# Side-chain replacements in a minibinder against epoxyqueuosine reductase

The target is epoxyqueuosine reductase from the Stenosarchaea group.

Target sequence: MPGVASVVVLGVSVPRGAFSTLPKGRGEYTNTLMAGTATLRVIAFFLARQIEREGFLATIVPTEGSEFGYWYADRATLKADLSLKYAAYHAGLGSFGRNHLLINPDFGARVRMTGILTDAPLDAGSPGAAPFLHPMCEGCGKCAEVCPAGAISWDGSIDRERCADYMFRELGGLRCGMCIRVCPL

Starting binder: QRYIPVTYKGRVENEDGATITYFIHLIQKADISGFSEEEKQRRPEFVERLAQLARELFQAEVD

Predicted structure:
């Protein structure tokens, strides 16, 4: 059977201490994110093998670009990361913040995610009806105000190239994280 | 029969008190009309096996 039928989204909460060190602790923050990514990759690897033991195919999408940044990641990786957030939104598993992150109902903005694409038929819920923008963002603009790259507009748009350029050129590939740190969600 | 993929939310802890908090979302993107009735009927059991394996794997990582 050709083609992807299902997506398994895995997530872990990120230790809050990683954000408390920002902006000066970008190295620690980045290392903590990479550790979360590595954990998810190990879990996803063994889940993918179980799916194959069941007679289906499985592949793992990158969590947030490959090993060390969007700009080293496959162009498909950037799209896949975006696809995971939209897939979760369309399944009713969360709303987007003004910072363009999927706000998880239980973990807020401080999650790492990965996905497994499979041709296996899995149980699926009805498409969700969650609002696209999280209701708390109506009166909040902390992420737009703090963004060091000026990438987040108050109208809810984001210049992802400006954000990525800041991390690559100004931070040497370290992750920024400021729009997550200040998010009350 | 109607199934909504259960979002498994879990927390695993080792004997030293270290924890991992995690979730699993299962999202069906495609029409399943191409699957046999047997394959369709096994989906809940398959989902449960994946959720249980995920818990075990997270437990192993925290241990």
């Amino acid at each position: 059977m050709p083609g992807v039928a299902s997506v398994v989204v895995l997530g872990v909460s990120v230790p809050r201490g990683a954000f408390s060190t920002l902006p000066k602790g970008r190295g620690e923050y980045t290392n903590t994110l990479m550790a979360g990514t590595a954990t998810l990759r190990v879990i996803a690897f063994f889940l993918a093998r179980q799916i194959e033991r069941e007679g289906f195919l499985a592949t793992i999408v990158p969590t947030e670009g490959s090993e060390f940044g969007y700009w080293y990641a496959d162009r498909a990786t950037l799209k896949a990361d975006l696809s995971l957030k939209y897939a979760a939104y369309h399944a009713g598993l969360g709303s987007f913040g003004r910072n363009h992150l999927l706000i998880n109902p239980d973990f807020g903005a401080r999650v790492r995610m990965t996905g497994i694409l499979t041709d296996a038929p899995l149980d699926a819920g009805s498409p969700g009806a969650a609002p696209f923008l999280h209701p708390m963002c109506e009166g909040c603009g902390k992420c737009a105000e703090v963004c060091p790259a000026g990438a987040i507009s108050w109208d809810g748009s984001i210049d992802r190239e400006r954000c990525a350029d800041y991390m690559f050129r100004e931070l040497g590939g370290l992750r920024c994280g400021m729009c997550i740190r200040v998010c009350p969600l | 029969q109607r199934y909504i993929p259960v979002t498994y939310k879990g927390r695993v802890e080792n004997e030293d008190g270290a924890t991992i908090t995690y979730f699993i979302h299962l999202i069906q993107k495609a029409d399943i009309s191409g699957f046999s009735e047997e394959e369709k009927q096994r989906r809940p059991e398959f989902v449960e096996r994946l959720a249980q394996l995920a818990r075990e794997l997270f437990q192993a990582e925290v241990d």

Binding outcomes are computed from predicted structures, and neither is measured.

1. The first mutant has proline in place of binder Ile4, a loop residue resting on target Gly125. Should this replacement be made, recognition of the target is predicted to deteriorate, so the starting design remains the incumbent, the best so far. No reliable bound structure emerges, leaving the cause open.

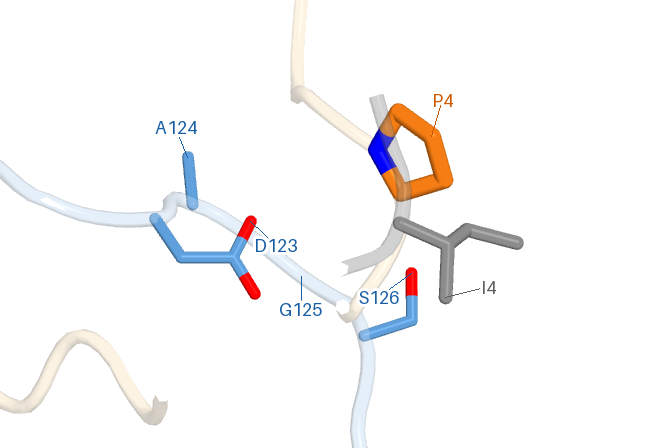
Proline in place of Ile4 near target Asp123 to Ser126, with the old side chain gray, the new one orange and target residues blue. The close-ups each come from a single predicted structure, whose polar contacts are dashed; only those that persist from model to model count as bonds in the text.

2. Leucine replaces loop residue Phe35, which touches target Ala5 and Pro121, and alanine replaces helix residue Arg43, which touches target Pro121 and Leu122. With both in place, the modelled binder appears to underperform the incumbent. Its placement is uncertain. Smaller side chains may cover target Pro121 less well, but neither replacement can be blamed alone.

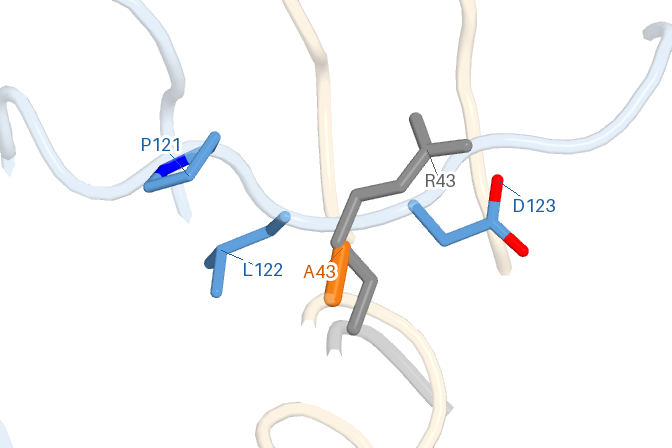
Alanine in place of Arg43, beside target Pro121, Leu122 and Asp123.

3. Serine takes the place of Pro5, which lies in the binder's first strand and only grazes target Ala124 and Gly125. This mutant probably binds more strongly, by prediction, and becomes the incumbent. Ser5 hydrogen-bonds to the backbone of target Ala91, meets Leu93 and forms a main-chain hydrogen bond with Gly125. Serine supplies the amide hydrogen and hydroxyl that proline lacks, which plausibly outweighs the hydrogen bonds lost at binder Gln28.

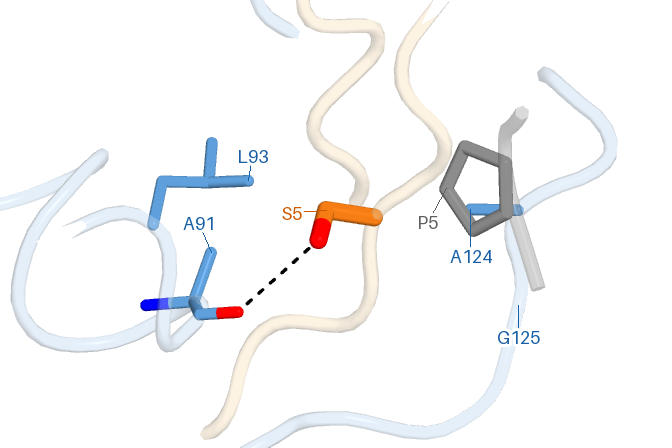
Serine in place of Pro5, with the old binder overlaid on the new pose, near target Ala91, Leu93 and Gly125.

4. Aspartate stands in place of Phe35, whose ring now lies against target Ala5, Asp119, Ala120 and Pro121. The mutant behaves in the model as a severely compromised binder, with no dependable pose. A carboxylate probably suits this largely nonpolar patch poorly and may be repelled by target Asp119.

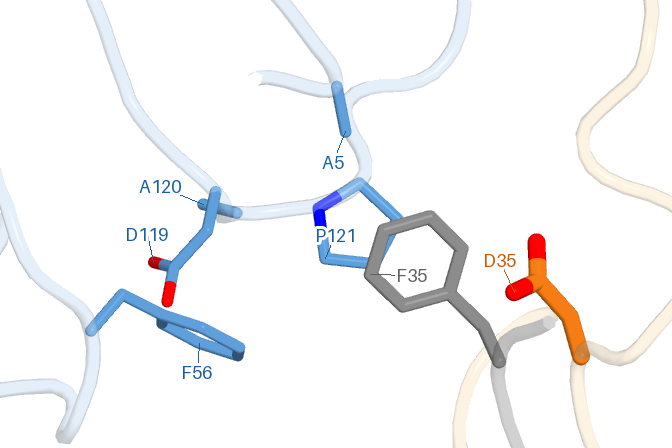
Aspartate in place of Phe35, near target Ala5, Asp119 and Pro121.

5. Valine replaces Ile27, a second-strand residue that pairs with the backbone of target Val7 and nestles among Val7, Ala87, Ala88, Ala91 and Leu93. Should this replacement be made, predicted recognition will weaken. Val27 keeps the pairing but reaches only target Val7 and Ala87, suggesting that it is too short to fill the pocket.

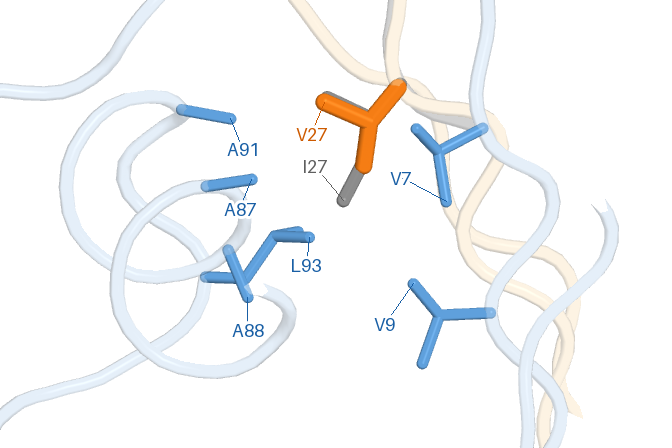
Valine in place of Ile27, among target Val7, Ala87, Ala91 and Leu93.

6. This mutant has valine in place of Ile24, which touches target Leu10, and phenylalanine in place of His25, which pairs with target Val9, touches Leu93 and hydrogen-bonds to Asn104. With both in place, the modelled binder appears to fall far below the incumbent. No trustworthy complex results. Phenylalanine cannot make histidine's side-chain hydrogen bond and valine offers less surface, so either could be responsible.

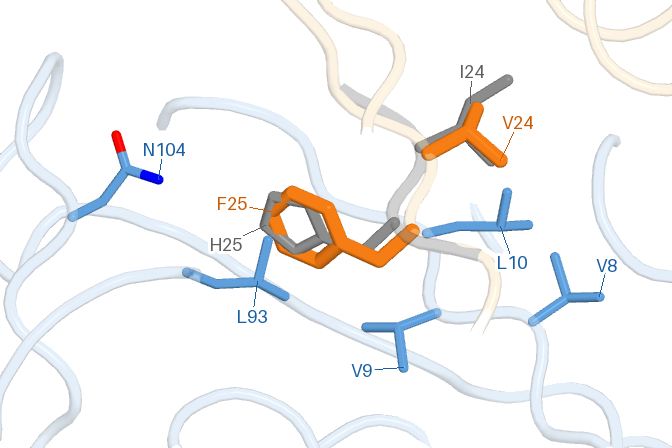
Valine in place of Ile24 and phenylalanine in place of His25, near target Val9, Leu10 and Asn104.

7. Tyrosine replaces Phe35, on the patch around target Pro121, and valine replaces helix residue Phe58, which contacts target Val12 and Ile43. The mutant probably binds far less strongly, according to the prediction, and its position is unresolved. An awkwardly buried hydroxyl or a gap left by the missing ring could contribute.

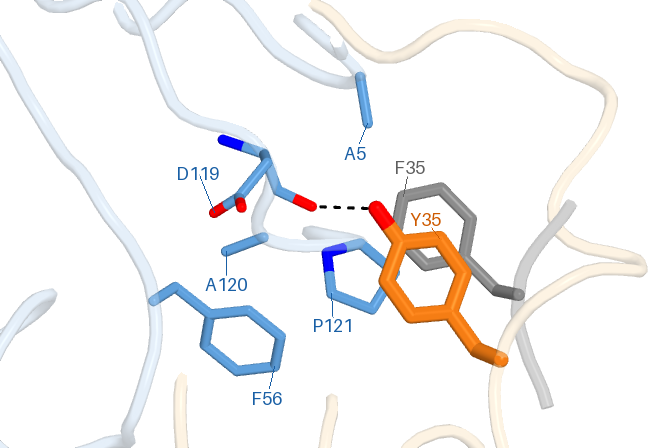
Tyrosine in place of Phe35, near target Ala5, Phe56 and Pro121.

8. Proline again takes the place of Ile4, which in the Ser5 incumbent touches target Ala124 and Pro127. The mutant behaves as an improved binder in the model and becomes the incumbent. Pro4 merely brushes the target, but new main-chain hydrogen bonds join binder Tyr3 to target His90 and binder Ala30 to target Ala5, although binder His25 loses its bond to target Asn104. The same replacement fares worse beside Pro5, so proline may shape this loop usefully only once serine follows it.

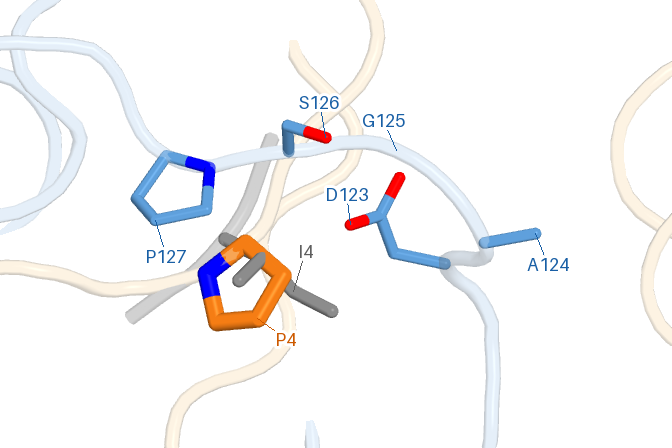
Proline in place of Ile4, alongside target Asp123 to Pro127.

9. Serine replaces loop residue Tyr3, which bonds to the backbone of target His90 and leans on His90 and Ala91. Should this replacement be made, recognition is expected to deteriorate. Ser3 keeps the backbone bond and the Ala91 contact but loses the packing against His90, which suggests that the aromatic ring contributes.

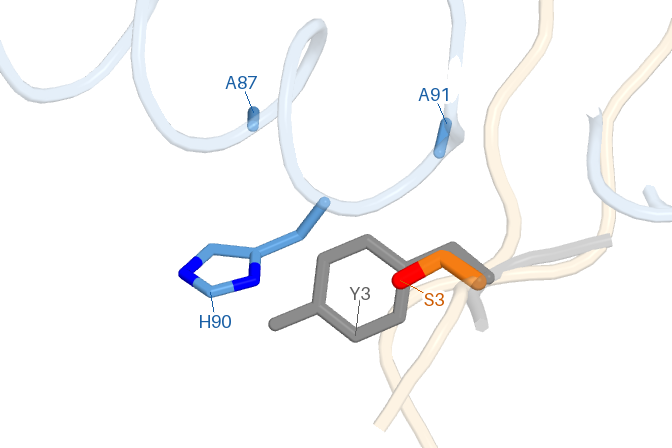
Serine in place of Tyr3, near target Ala87, His90 and Ala91.

10. Threonine stands in place of helix residue Leu53, which touches target Leu47 and Gln50. With it in place, the modelled binder appears to roughly match the incumbent, which is retained. Thr53 loses target Gln50 but still meets Leu47, perhaps the more useful contact.

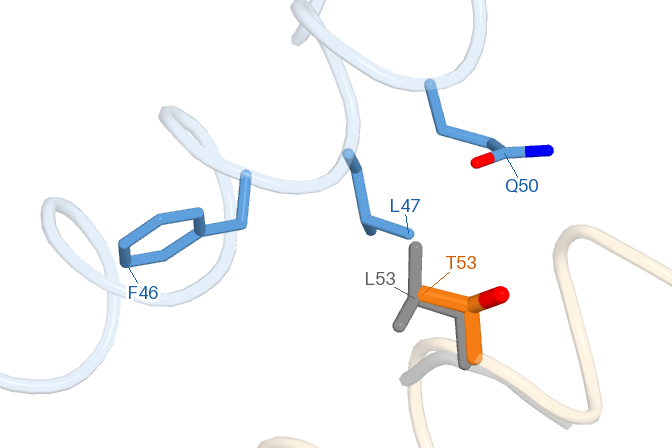
Threonine in place of Leu53, facing target Phe46, Leu47 and Gln50.

11. Alanine replaces Leu50, a helix residue lying against target Gln50 and Ile51. By prediction, the mutant probably binds much less strongly. It has no credible bound arrangement, but a lone methyl group would likely leave a hollow between the two helices.

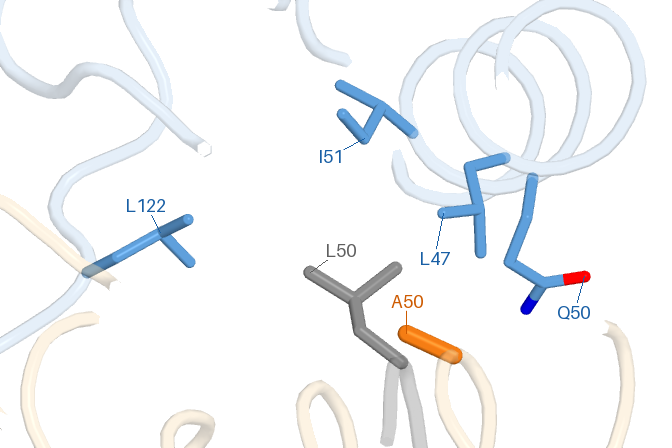
Alanine in place of Leu50, near target Leu47, Gln50, Ile51 and Leu122.

12. Lysine takes the place of Glu61, which touches target Thr39 from the end of the binder's helix. The mutant behaves in the model as a badly compromised binder and finds no settled pose. Charge reversal may matter, but the Thr39 contact does not explain so large an effect.

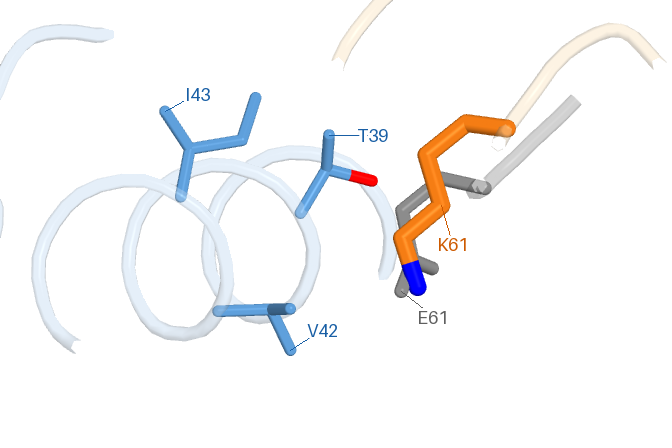
Lysine in place of Glu61, near target Thr39, Val42 and Ile43.

13. Methionine replaces helix residue Ala54, which sits against target Leu47. Should this replacement be made, predicted recognition will deteriorate sharply. The complex cannot be modelled with confidence; the helices may approach too closely here to admit a long side chain.

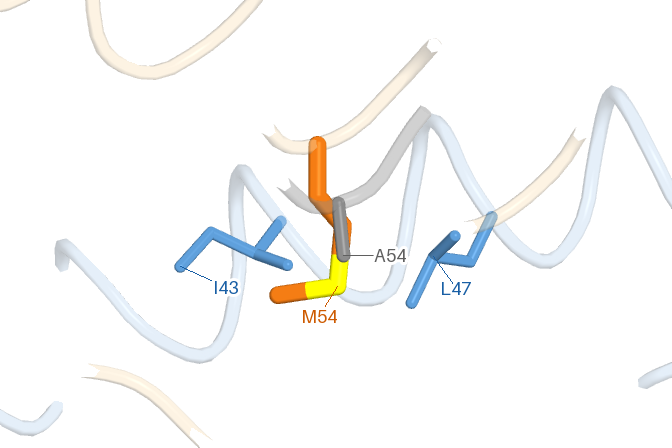
Methionine in place of Ala54, facing target Ile43 and Leu47.

14. Glutamate replaces strand residue Thr21, which pairs with target Ser13 and touches Phe107, and leucine replaces loop residue Lys29, which bonds to the backbone of target Ala5. With both in place, the modelled binder appears to outbind the incumbent, and succeeds it. Those contacts persist, while Glu21 adds a hydrogen bond to target Ser13, Leu29 settles on target Ser6 and Val7, and binder Arg42 forms a salt bridge with target Glu54. Both ends of the strand may be better secured, though the credit cannot be divided.

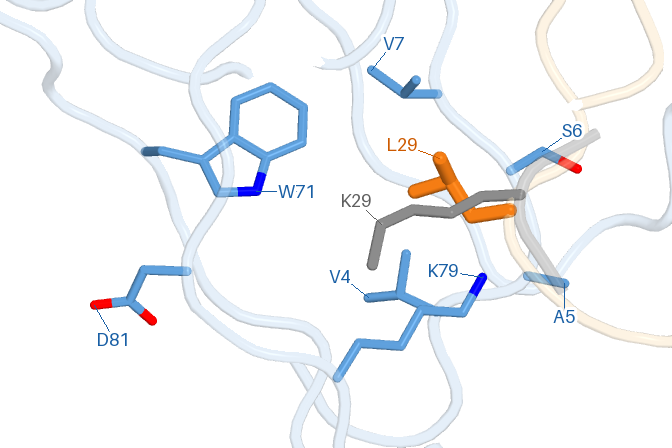
Leucine in place of Lys29, near target Ala5, Ser6 and Val7.

15. Arginine stands in place of helix residue Pro44, which has no consistent target contact in the incumbent. The mutant probably binds more strongly, as computed, and becomes the incumbent. Arg44 lies against target Asp123 and forms a salt bridge with it. Complementary charge is the likely reason, and removing proline may also steady the helix.

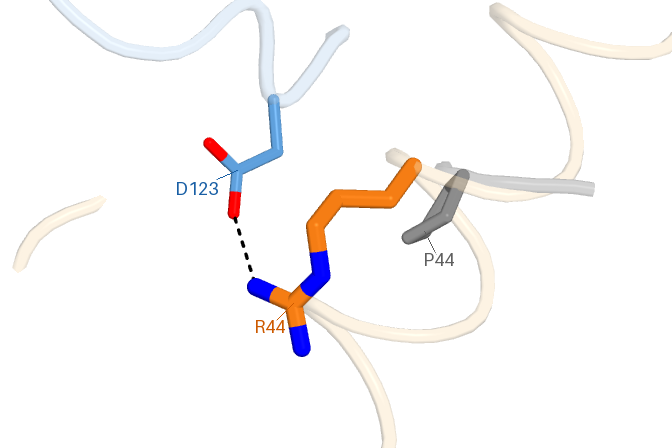
Arginine in place of Pro44, beside target Asp123.

16. Phenylalanine replaces Ile27, now surrounded by target Val7, Ala87, Ala91 and Leu93. The mutant behaves as a compromised binder in the model and is set aside. Phe27 preserves the backbone pairing but loses target Leu93. Since the smaller valine also falls short, this pocket seems to select for shape as well as size.

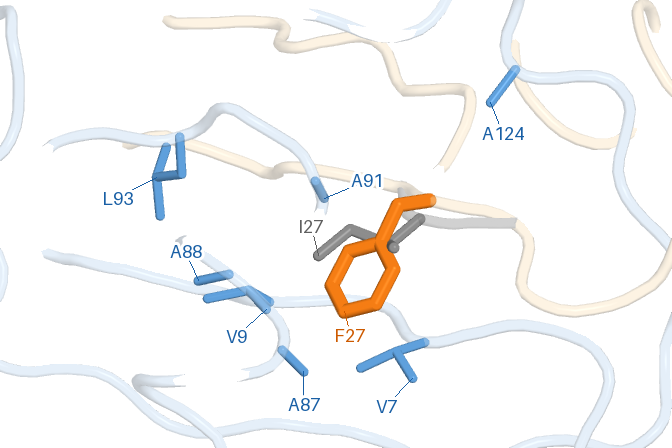
Phenylalanine in place of Ile27, among target Val7, Ala87, Ala91 and Leu93.

The best design overall is mutant 15, which carries Pro4, Ser5, Glu21, Leu29 and Arg44. Its interface is modelled with confidence, and its predicted binding is far better than that of the starting design.

Final binder: QRYPSVTYKGRVENEDGATIEYFIHLIQLADISGFSEEEKQRRREFVERLAQLARELFQAEVD

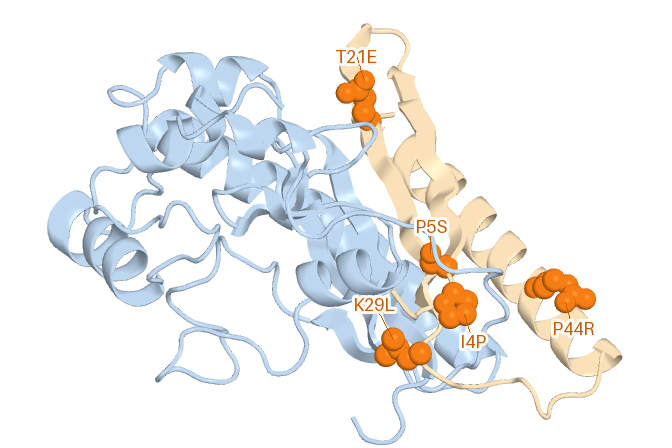
The whole final complex, with the target pale blue, the binder pale orange and side chains that differ from the start as orange spheres.

The predictions favor a binder whose strand and adjoining loop, from Glu21 to Ala30, pair with the target backbone from Ala5 to Ser13. Along it they prefer isoleucine at position 27, Ile24 with His25, and Glu21 with Leu29, each pair having been tested only together. Near the binder's amino terminus, they favor an aromatic Tyr3 against target His90, followed by Pro4 and a hydrogen-bonding Ser5.

Elsewhere on the binder, they favor nonpolar bulk at Leu50 and probably Phe35 and Phe58, a small Ala54, and a positive Arg44 opposite target Asp123, while position 53 tolerates threonine. They disfavor negative charge at position 35, lysine at 61, consecutive prolines at 4 and 5, shrinking Leu50 and enlarging Ala54.